Designing a minibinder against flagellar FliJ

The binder covers a mostly helical surface of the flagellar protein FliJ from Lawsonia intracellularis, where aromatic and leucine side chains lie among polar and charged ones. All structures and binding effects described here are computed predictions rather than laboratory measurements.

Target sequence: MAAFRFSLQQVLDYREQLSEQARVELAKVTAAVISEERKVKELQEAIHTQETNLRALDLNNIGERWLLENFIKGLQEDLRISLAQLQTLQNALKEAQGKVAQLAKEHKVLEKLKSKQAERHAKSERQKEQQNYDETASIRFNSKTF

Starting binder, 63 residues: SAEEEFDKLEAELKAEGASPEYLEKNRERLLELYKAFRALGGKISLKYLKELFIAAAKLANKQ

Computed backbone of the complex, before any changes:
């Protein structure tokens, strides 16, 4: 029985390598999104805390009020920057997800083709085996009559 | 530690003209804000925080 050899195996292997690289990149971007979401939440909580502290200060505490107001302004600027970064990362996530999906689709096409070629090969080998059996039985029969 | 880091920052503030009396009187508030800054992983620029503390100290001296 002859071993099956897929004629496009080198292309299949290359595409599996690309798929793995794409999945690694997707994992990296996903982690970055989660990390940036955490930073946004922490900034929002810090702003809320300091706004509460500011509202509790005596209005006559001019210097301390000024300090908290400007600290909050700094937090708000950092939040704006983090939100912009999060948008950039979310766009990168979409692209990474699309690449993984596209490469998976392309890989499935080759795997399906490989499976069909393997089935045709297996059918062909069964037909050859049946023919050999028939020929062997005929040879033995002829050998015994002579 | 945060306290050790703040002590270094305090020395820098004094060198740039911040009142030692203001820094001592307000140490608790300034340290609390420094700890909040540190907990945010450096999202606020240390340069900005330093400028803010210097400005607060100078505002207090004009009173």
């Amino acid at each position: 029985m002859a071993a099956f050899r897929f004629s496009l195996q080198q292309v299949l292997d290359y595409r599996e390598q690309l798929s793995e690289q794409a999945r690694v990149e997707l994992a990296k971007v996903t982690a970055a999104v989660i990390s940036e979401e955490r930073k946004v939440k922490e900034l929002q909580e810090a702003i809320h805390t300091q706004e509460t502290n500011l509202r509790a200060l005596d209005l006559n505490n001019i210097g301390e009020r000024w300090l908290l107001e400007n600290f909050i302004k700094g937090l708000q600027e950092d939040l704006r920057i983090s939100l912009a970064q999060l948008q950039t990362l979310q766009n990168a996530l979409k692209e990474a997800q699309g690449k993984v999906a596209q490469l998976a689709k392309e890989h499935k096409v080759l795997e399906k083709l490989k499976s069909k070629q393997a089935e045709r090969h297996a059918k062909s080998e069964r037909q050859k085996e049946q023919q050999n059996y028939d020929e062997t039985a005929s040879i033995r029969f002829n050998s015994k009559t002579f | 530690s945060a306290e050790e880091e703040f002590d270094k920052l305090e020395a820098e503030l004094k060198a740039e003209g911040a009142s030692p009396e203001y820094l001592e009187k307000n140490r608790e508030r300034l340290l609390e804000l420094y700890k909040a800054f540190r907990a945010l992983g450096g999202k606020i620029s240390l340069k900005y925080l330093k400028e803010l503390f210097i400005a607060a100290a100078k505002l207090a001296n004009k009173q």

The binder meets this surface with its second and third helices and the loop between them. Each design is made from, and compared with, the best sequence so far, called the parent sequence.

Problem: Should Arg29→Tyr, in binder helix 2, go into the affinity-maturation round?

Solution: No; it is predicted to undermine binding. Arg29 forms a salt bridge with target Glu64, which neutral tyrosine cannot reproduce. The variant has no reliable modelled pose, so the lost charge is an inferred cause.

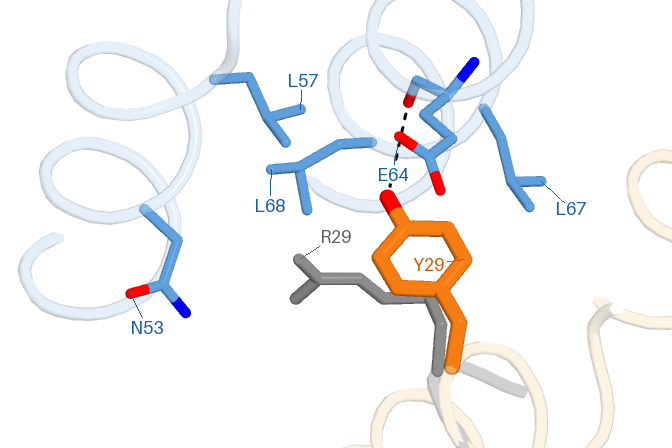
Arg29→Tyr, with the old side chain gray, the new one orange, and target residues including Glu64 and Leu68 blue. In every panel, a dashed line is a polar contact in that particular model; a bond that most other predictions lack is treated as absent in the text.

Problem: Does Arg29→Phe raise, lower or preserve binding?

Solution: It lowers predicted binding. Phenylalanine offers target Glu64 neither a charge nor a hydrogen bond, and the binder's placement becomes uncertain. An aromatic ring, with or without a hydroxyl, seems a poor substitute for arginine here.

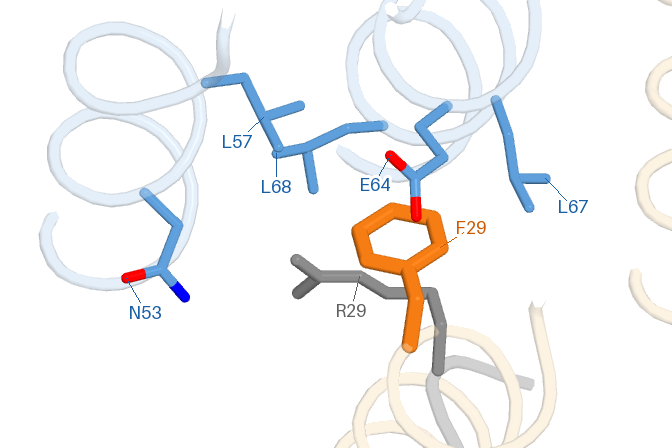
Arg29→Phe with target Leu57, Glu64 and Leu68.

Problem: Does Leu40→Glu/Leu49→Met affect how the binder holds the target?

Solution: It seems to: predicted binding weakens greatly. In the parent sequence, Leu40 in helix 2 rests against target Glu42, Leu43 and Ala46, and Leu49 in helix 3 meets target Phe71. No dependable complex emerges. The new glutamate may repel Glu42, and flexible methionine may fit the ring less well, but their effects cannot be separated.

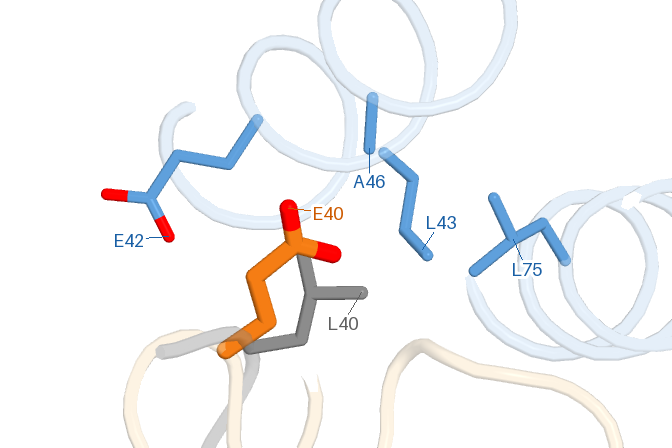
Leu40→Glu, overlaid on the parent pose, with target Glu42, Leu43 and Ala46.

Problem: Compared with the parent sequence, does the Leu33→Ile version have improved binding?

Solution: No, computed binding declines sharply. Leu33 in binder helix 2 nestles against target Leu67, Leu68 and Phe71, while the variant cannot be placed with confidence. Isoleucine is similarly hydrophobic but branches closer to the backbone, which suggests that shape matters at this position.

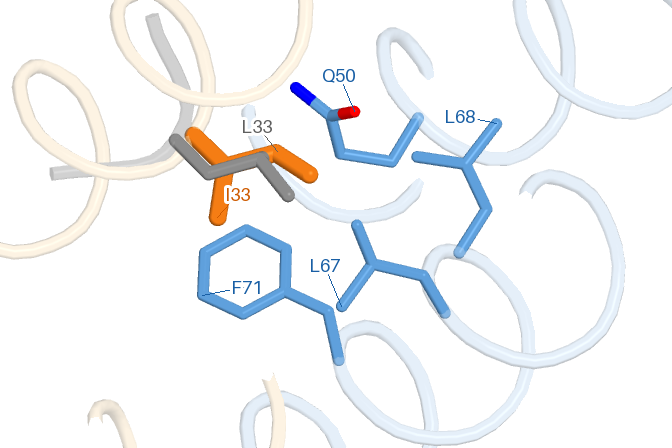
Leu33→Ile with target Gln50, Leu67, Leu68 and Phe71.

Problem: Which direction does affinity move with Leu33→Glu?

Solution: Steeply downward, in the prediction. The new contacts are unknown, but keeping the old arrangement would press a carboxylate against target Leu67, Leu68 and Phe71. That probably strips water from the charge without giving it a partner.

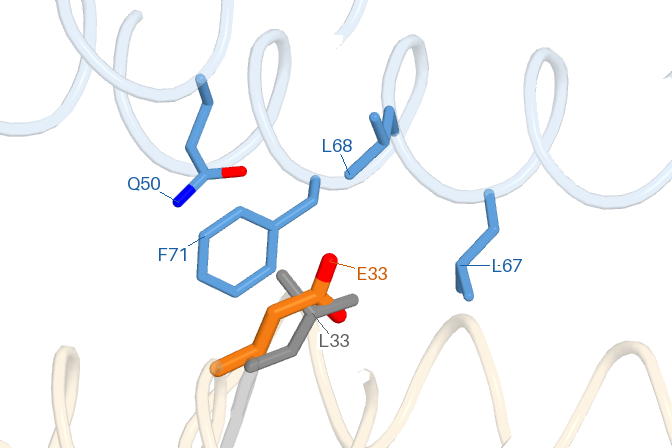
Leu33→Glu, overlaid on the parent pose, with target Leu67, Leu68 and Phe71.

Problem: Does the Leu40→Ser/Leu59→Arg variant bind more tightly than the parent sequence?

Solution: No, it is expected to bind far less tightly, and its pose is unresolved. Serine is probably too small and polar to replace Leu40 against target Glu42, Leu43 and Ala46. Arginine brings a charge to helix 3, where Leu59 lies against target Trp66. Either mutation, or both, could be responsible.

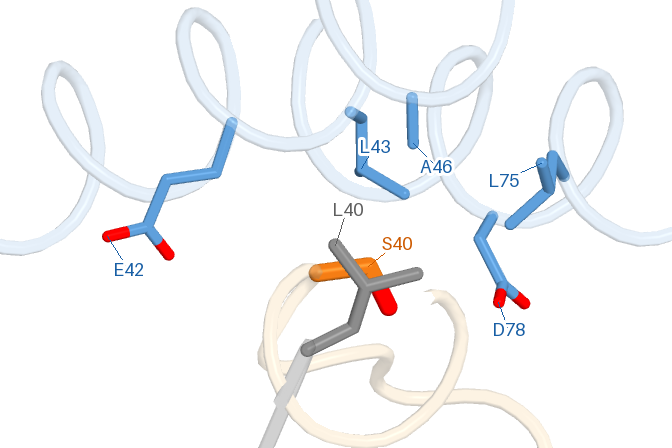
Leu40→Ser with target Glu42, Leu43 and Ala46.

Problem: Should Leu33→Ile/Ala55→Ile go forward into affinity maturation?

Solution: No; it is predicted to undermine binding severely, leaving no trustworthy pose. Ala55 in binder helix 3 touches target Trp66 in the parent sequence. Since Leu33→Ile alone causes a large setback, this design shows only that isoleucine at position 55 does not rescue it.

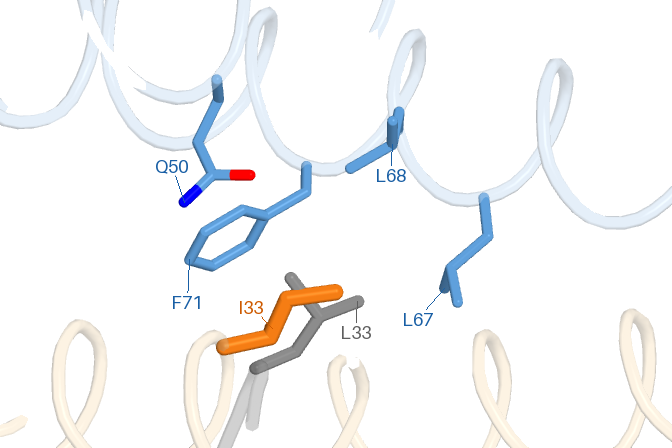
Leu33→Ile in the double mutant, with target Leu67, Leu68 and Phe71.

Problem: Is binding raised, lowered or preserved by Ala39→Lys?

Solution: It is raised, according to the prediction. Both alanine and lysine at this helix 2 position only graze target Glu42, while binder Gln63 gains a hydrogen bond to the backbone of target Asn60. A positive charge near Glu42 may help, though the local contacts do not explain the gain. Lys39 joins the parent sequence.

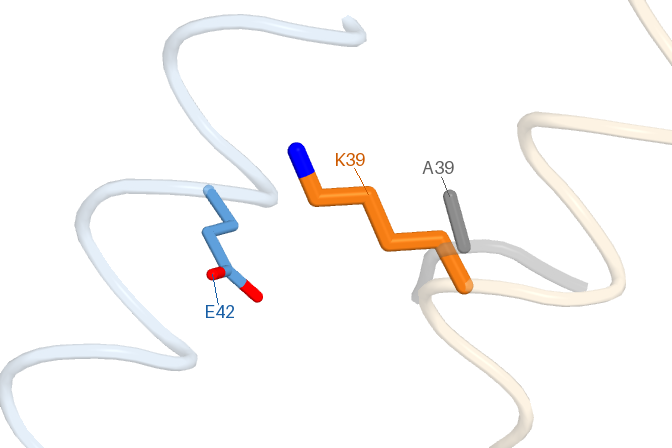
Ala39→Lys with target Glu42.

Problem: Does Tyr48→Ala, in binder helix 3, make a difference to binding?

Solution: It seems to: modelled binding becomes much weaker, with no clear bound arrangement. Tyr48 merely brushes target Asn70 in the parent sequence, which hardly accounts for so large a loss. It does hydrogen bond to that residue's backbone in the starting design, and its ring might also support the binder's own fold.

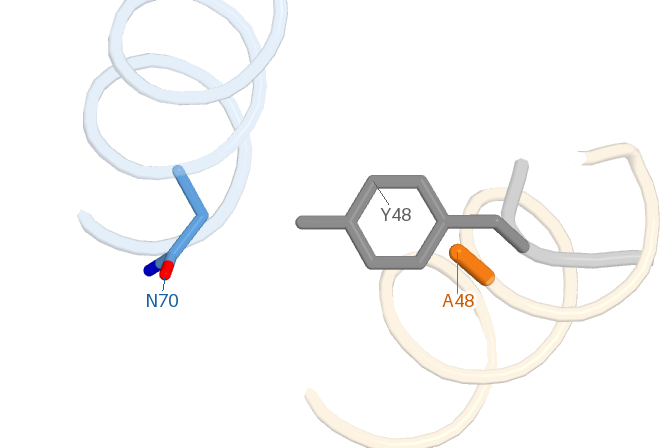
Tyr48→Ala with target Asn70.

Problem: Set against the parent sequence, has binding improved with Ala56→Val/Ala60→Leu?

Solution: No, predicted binding has declined greatly. On binder helix 3, Ala56 sits against target Leu67 and Ala60 just reaches target Gly63. The variant's position is uncertain, but larger side chains could crowd this close approach, and valine is also less favorable in a helix. Neither mutation is tested alone.

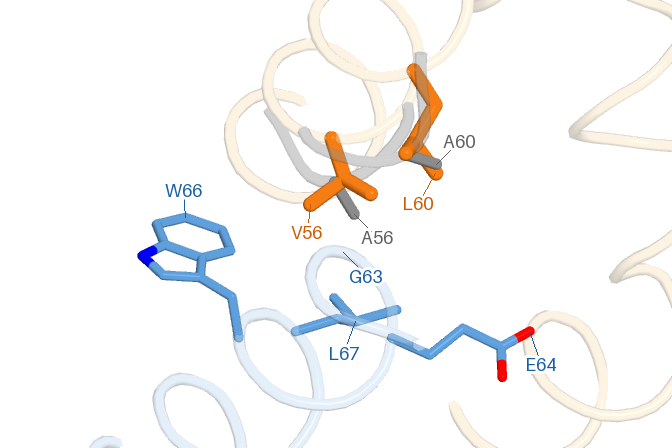
Ala56→Val/Ala60→Leu, overlaid on the parent pose, with target Gly63, Trp66 and Leu67.

Problem: Which way does Leu52→Tyr/Ala56→Leu move affinity?

Solution: Far downward, as computed. Leu52 in binder helix 3 fits against target Trp66, Asn70 and Phe71, and Ala56, a turn away, meets target Leu67. Both replacements add bulk and may push the helices apart, although there is no credible complex to confirm this.

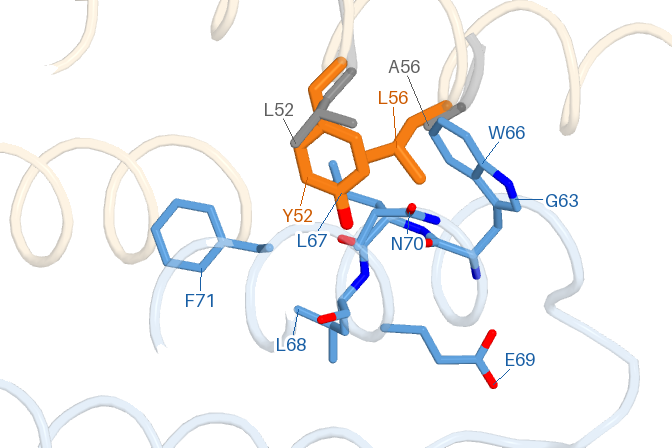
Leu52→Tyr/Ala56→Leu, overlaid on the parent pose, with target Trp66, Leu67, Asn70 and Phe71.

Problem: Does the Leu52→Gln variant hold the target more tightly than the parent sequence?

Solution: No, the predicted hold is much looser, and the new contacts cannot be assigned. Glutamine is close to leucine in size but ends in a polar amide. Target Trp66 and Phe71 therefore appear to favor a nonpolar neighbor here.

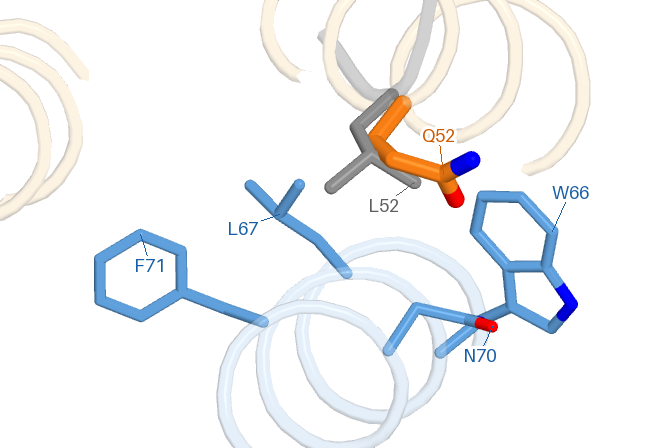
Leu52→Gln with target Trp66, Leu67, Asn70 and Phe71.

Problem: Does Lys43→Glu/Tyr48→Glu belong in the affinity-maturation round?

Solution: No; it is expected to weaken binding greatly, and it gives no convincing pose. Lys43 in the binder's loop leans on target Asp78 and makes a backbone hydrogen bond to it. Glutamate there may be repelled by target Glu77 and Asp78. Losing the binder's Tyr48 could also suffice, given the result with alanine.

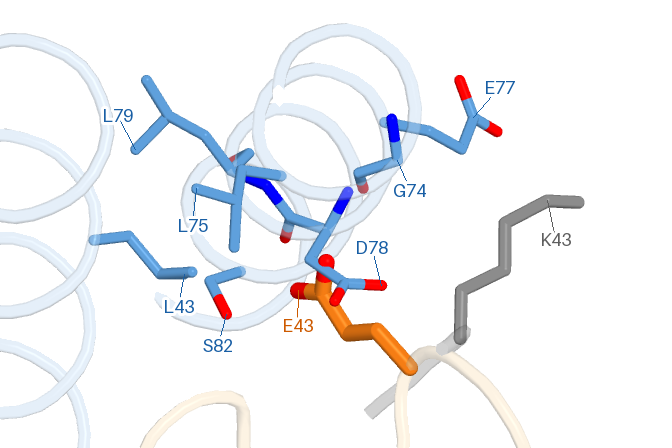
Lys43→Glu, overlaid on the parent pose, with target Gly74, Glu77 and Asp78.

Problem: Does Ala55→Glu raise binding, lower it or leave it unchanged?

Solution: It raises predicted binding. Like alanine, glutamate lies against target Trp66, so the contact partner alone does not explain the improvement. Its longer side chain may cover more of the ring while keeping the charge in water. Glu55 is carried forward with Lys39.

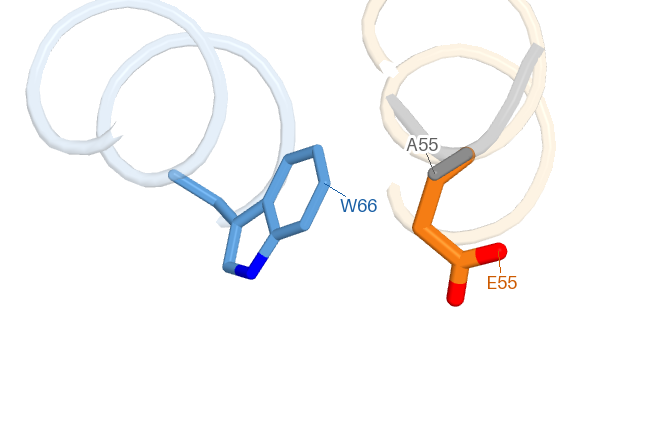
Ala55→Glu with target Trp66.

Problem: Does Ala36→Ile/Lys43→Phe alter binding to the target?

Solution: It seems to: computed binding improves. In binder helix 2, Ile36 keeps alanine's contact with target Phe71 and also reaches target Gln50. In the loop, Phe43 retains the contact with target Glu77 and the backbone hydrogen bond to target Asp78, and now covers target Gly74, whose lack of a side chain plausibly leaves room for a ring.

Elsewhere, binder Glu32 gains a hydrogen bond to target Gln50, while binder Lys39 loses packing against target Glu42. Broader coverage may explain the gain, but neither mutation can be credited alone. Both enter the parent sequence.

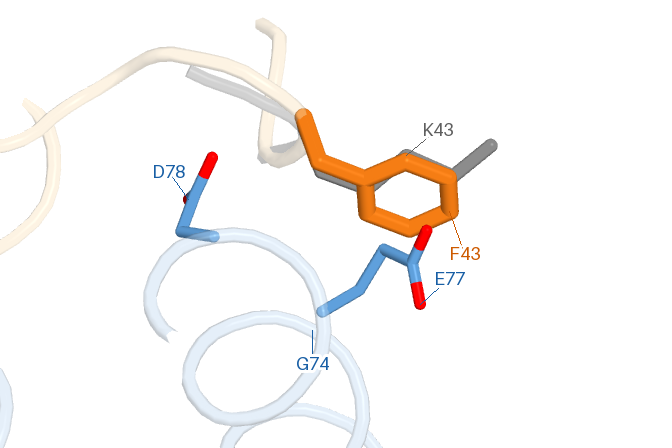
Lys43→Phe with target Gly74, Glu77 and Asp78.

Problem: Relative to the parent sequence, does Arg29→Gln/Phe43→Asn improve binding?

Solution: No, predicted binding falls steeply, and the complex is no longer well defined. Glutamine cannot keep Arg29's salt bridge with target Glu64 and may lose its contact with target Leu68. Asparagine lacks the ring that spans target Gly74 and Glu77. Both losses could contribute.

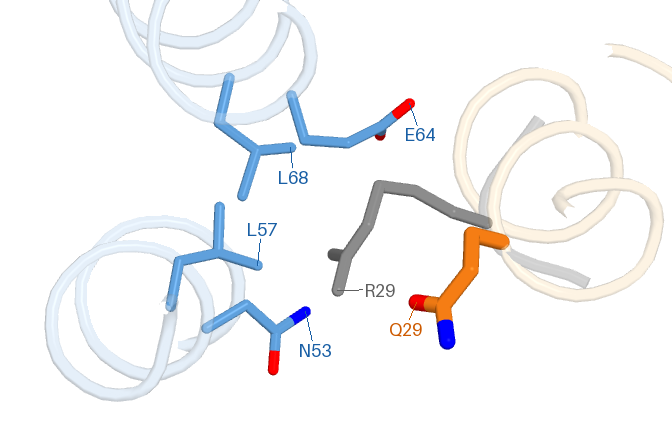
Arg29→Gln, overlaid on the parent pose, with target Glu64 and Leu68.

The best design overall carries Ala36→Ile/Ala39→Lys/Lys43→Phe/Ala55→Glu. It is predicted to bind far better than the starting binder, and its interface is modelled with confidence.

Final sequence: SAEEEFDKLEAELKAEGASPEYLEKNRERLLELYKIFRKLGGFISLKYLKELFIEAAKLANKQ

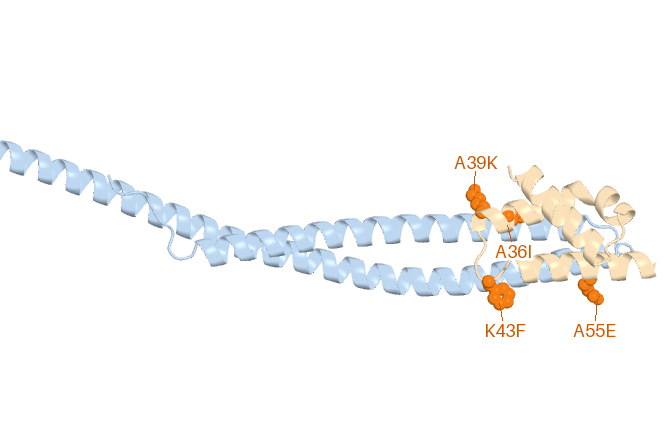
The final complex, with the target pale blue, the binder pale orange and side chains that differ from the start as orange spheres.

The predictions favor a closely fitted hydrophobic face over target Trp66, Leu67 and Phe71. Binder Leu33 and Leu52 have the clearest support from single mutations, and Ile36, Ile44, Leu49, Phe53, Ala56 and Leu59 complete that face, with Leu40 covering target Leu43 nearby. Around it, they favor binder Arg29 and Lys39, which in the final model form salt bridges with target Glu64 and Glu42 respectively. They also favor binder Tyr48 by the backbone of target Asn70, binder Glu55 beside target Trp66 and, in combination with Ile36, binder Phe43 over target Gly74.

In the binder, the predictions argue against aromatic residues at position 29, isoleucine or glutamate at 33, a polar amide at 52 and removal of the Tyr48 ring. With less certainty, because the mutations come in pairs, they also disfavor polar residues at 40, glutamate or asparagine at 43, and extra bulk at 52, 56 and 60.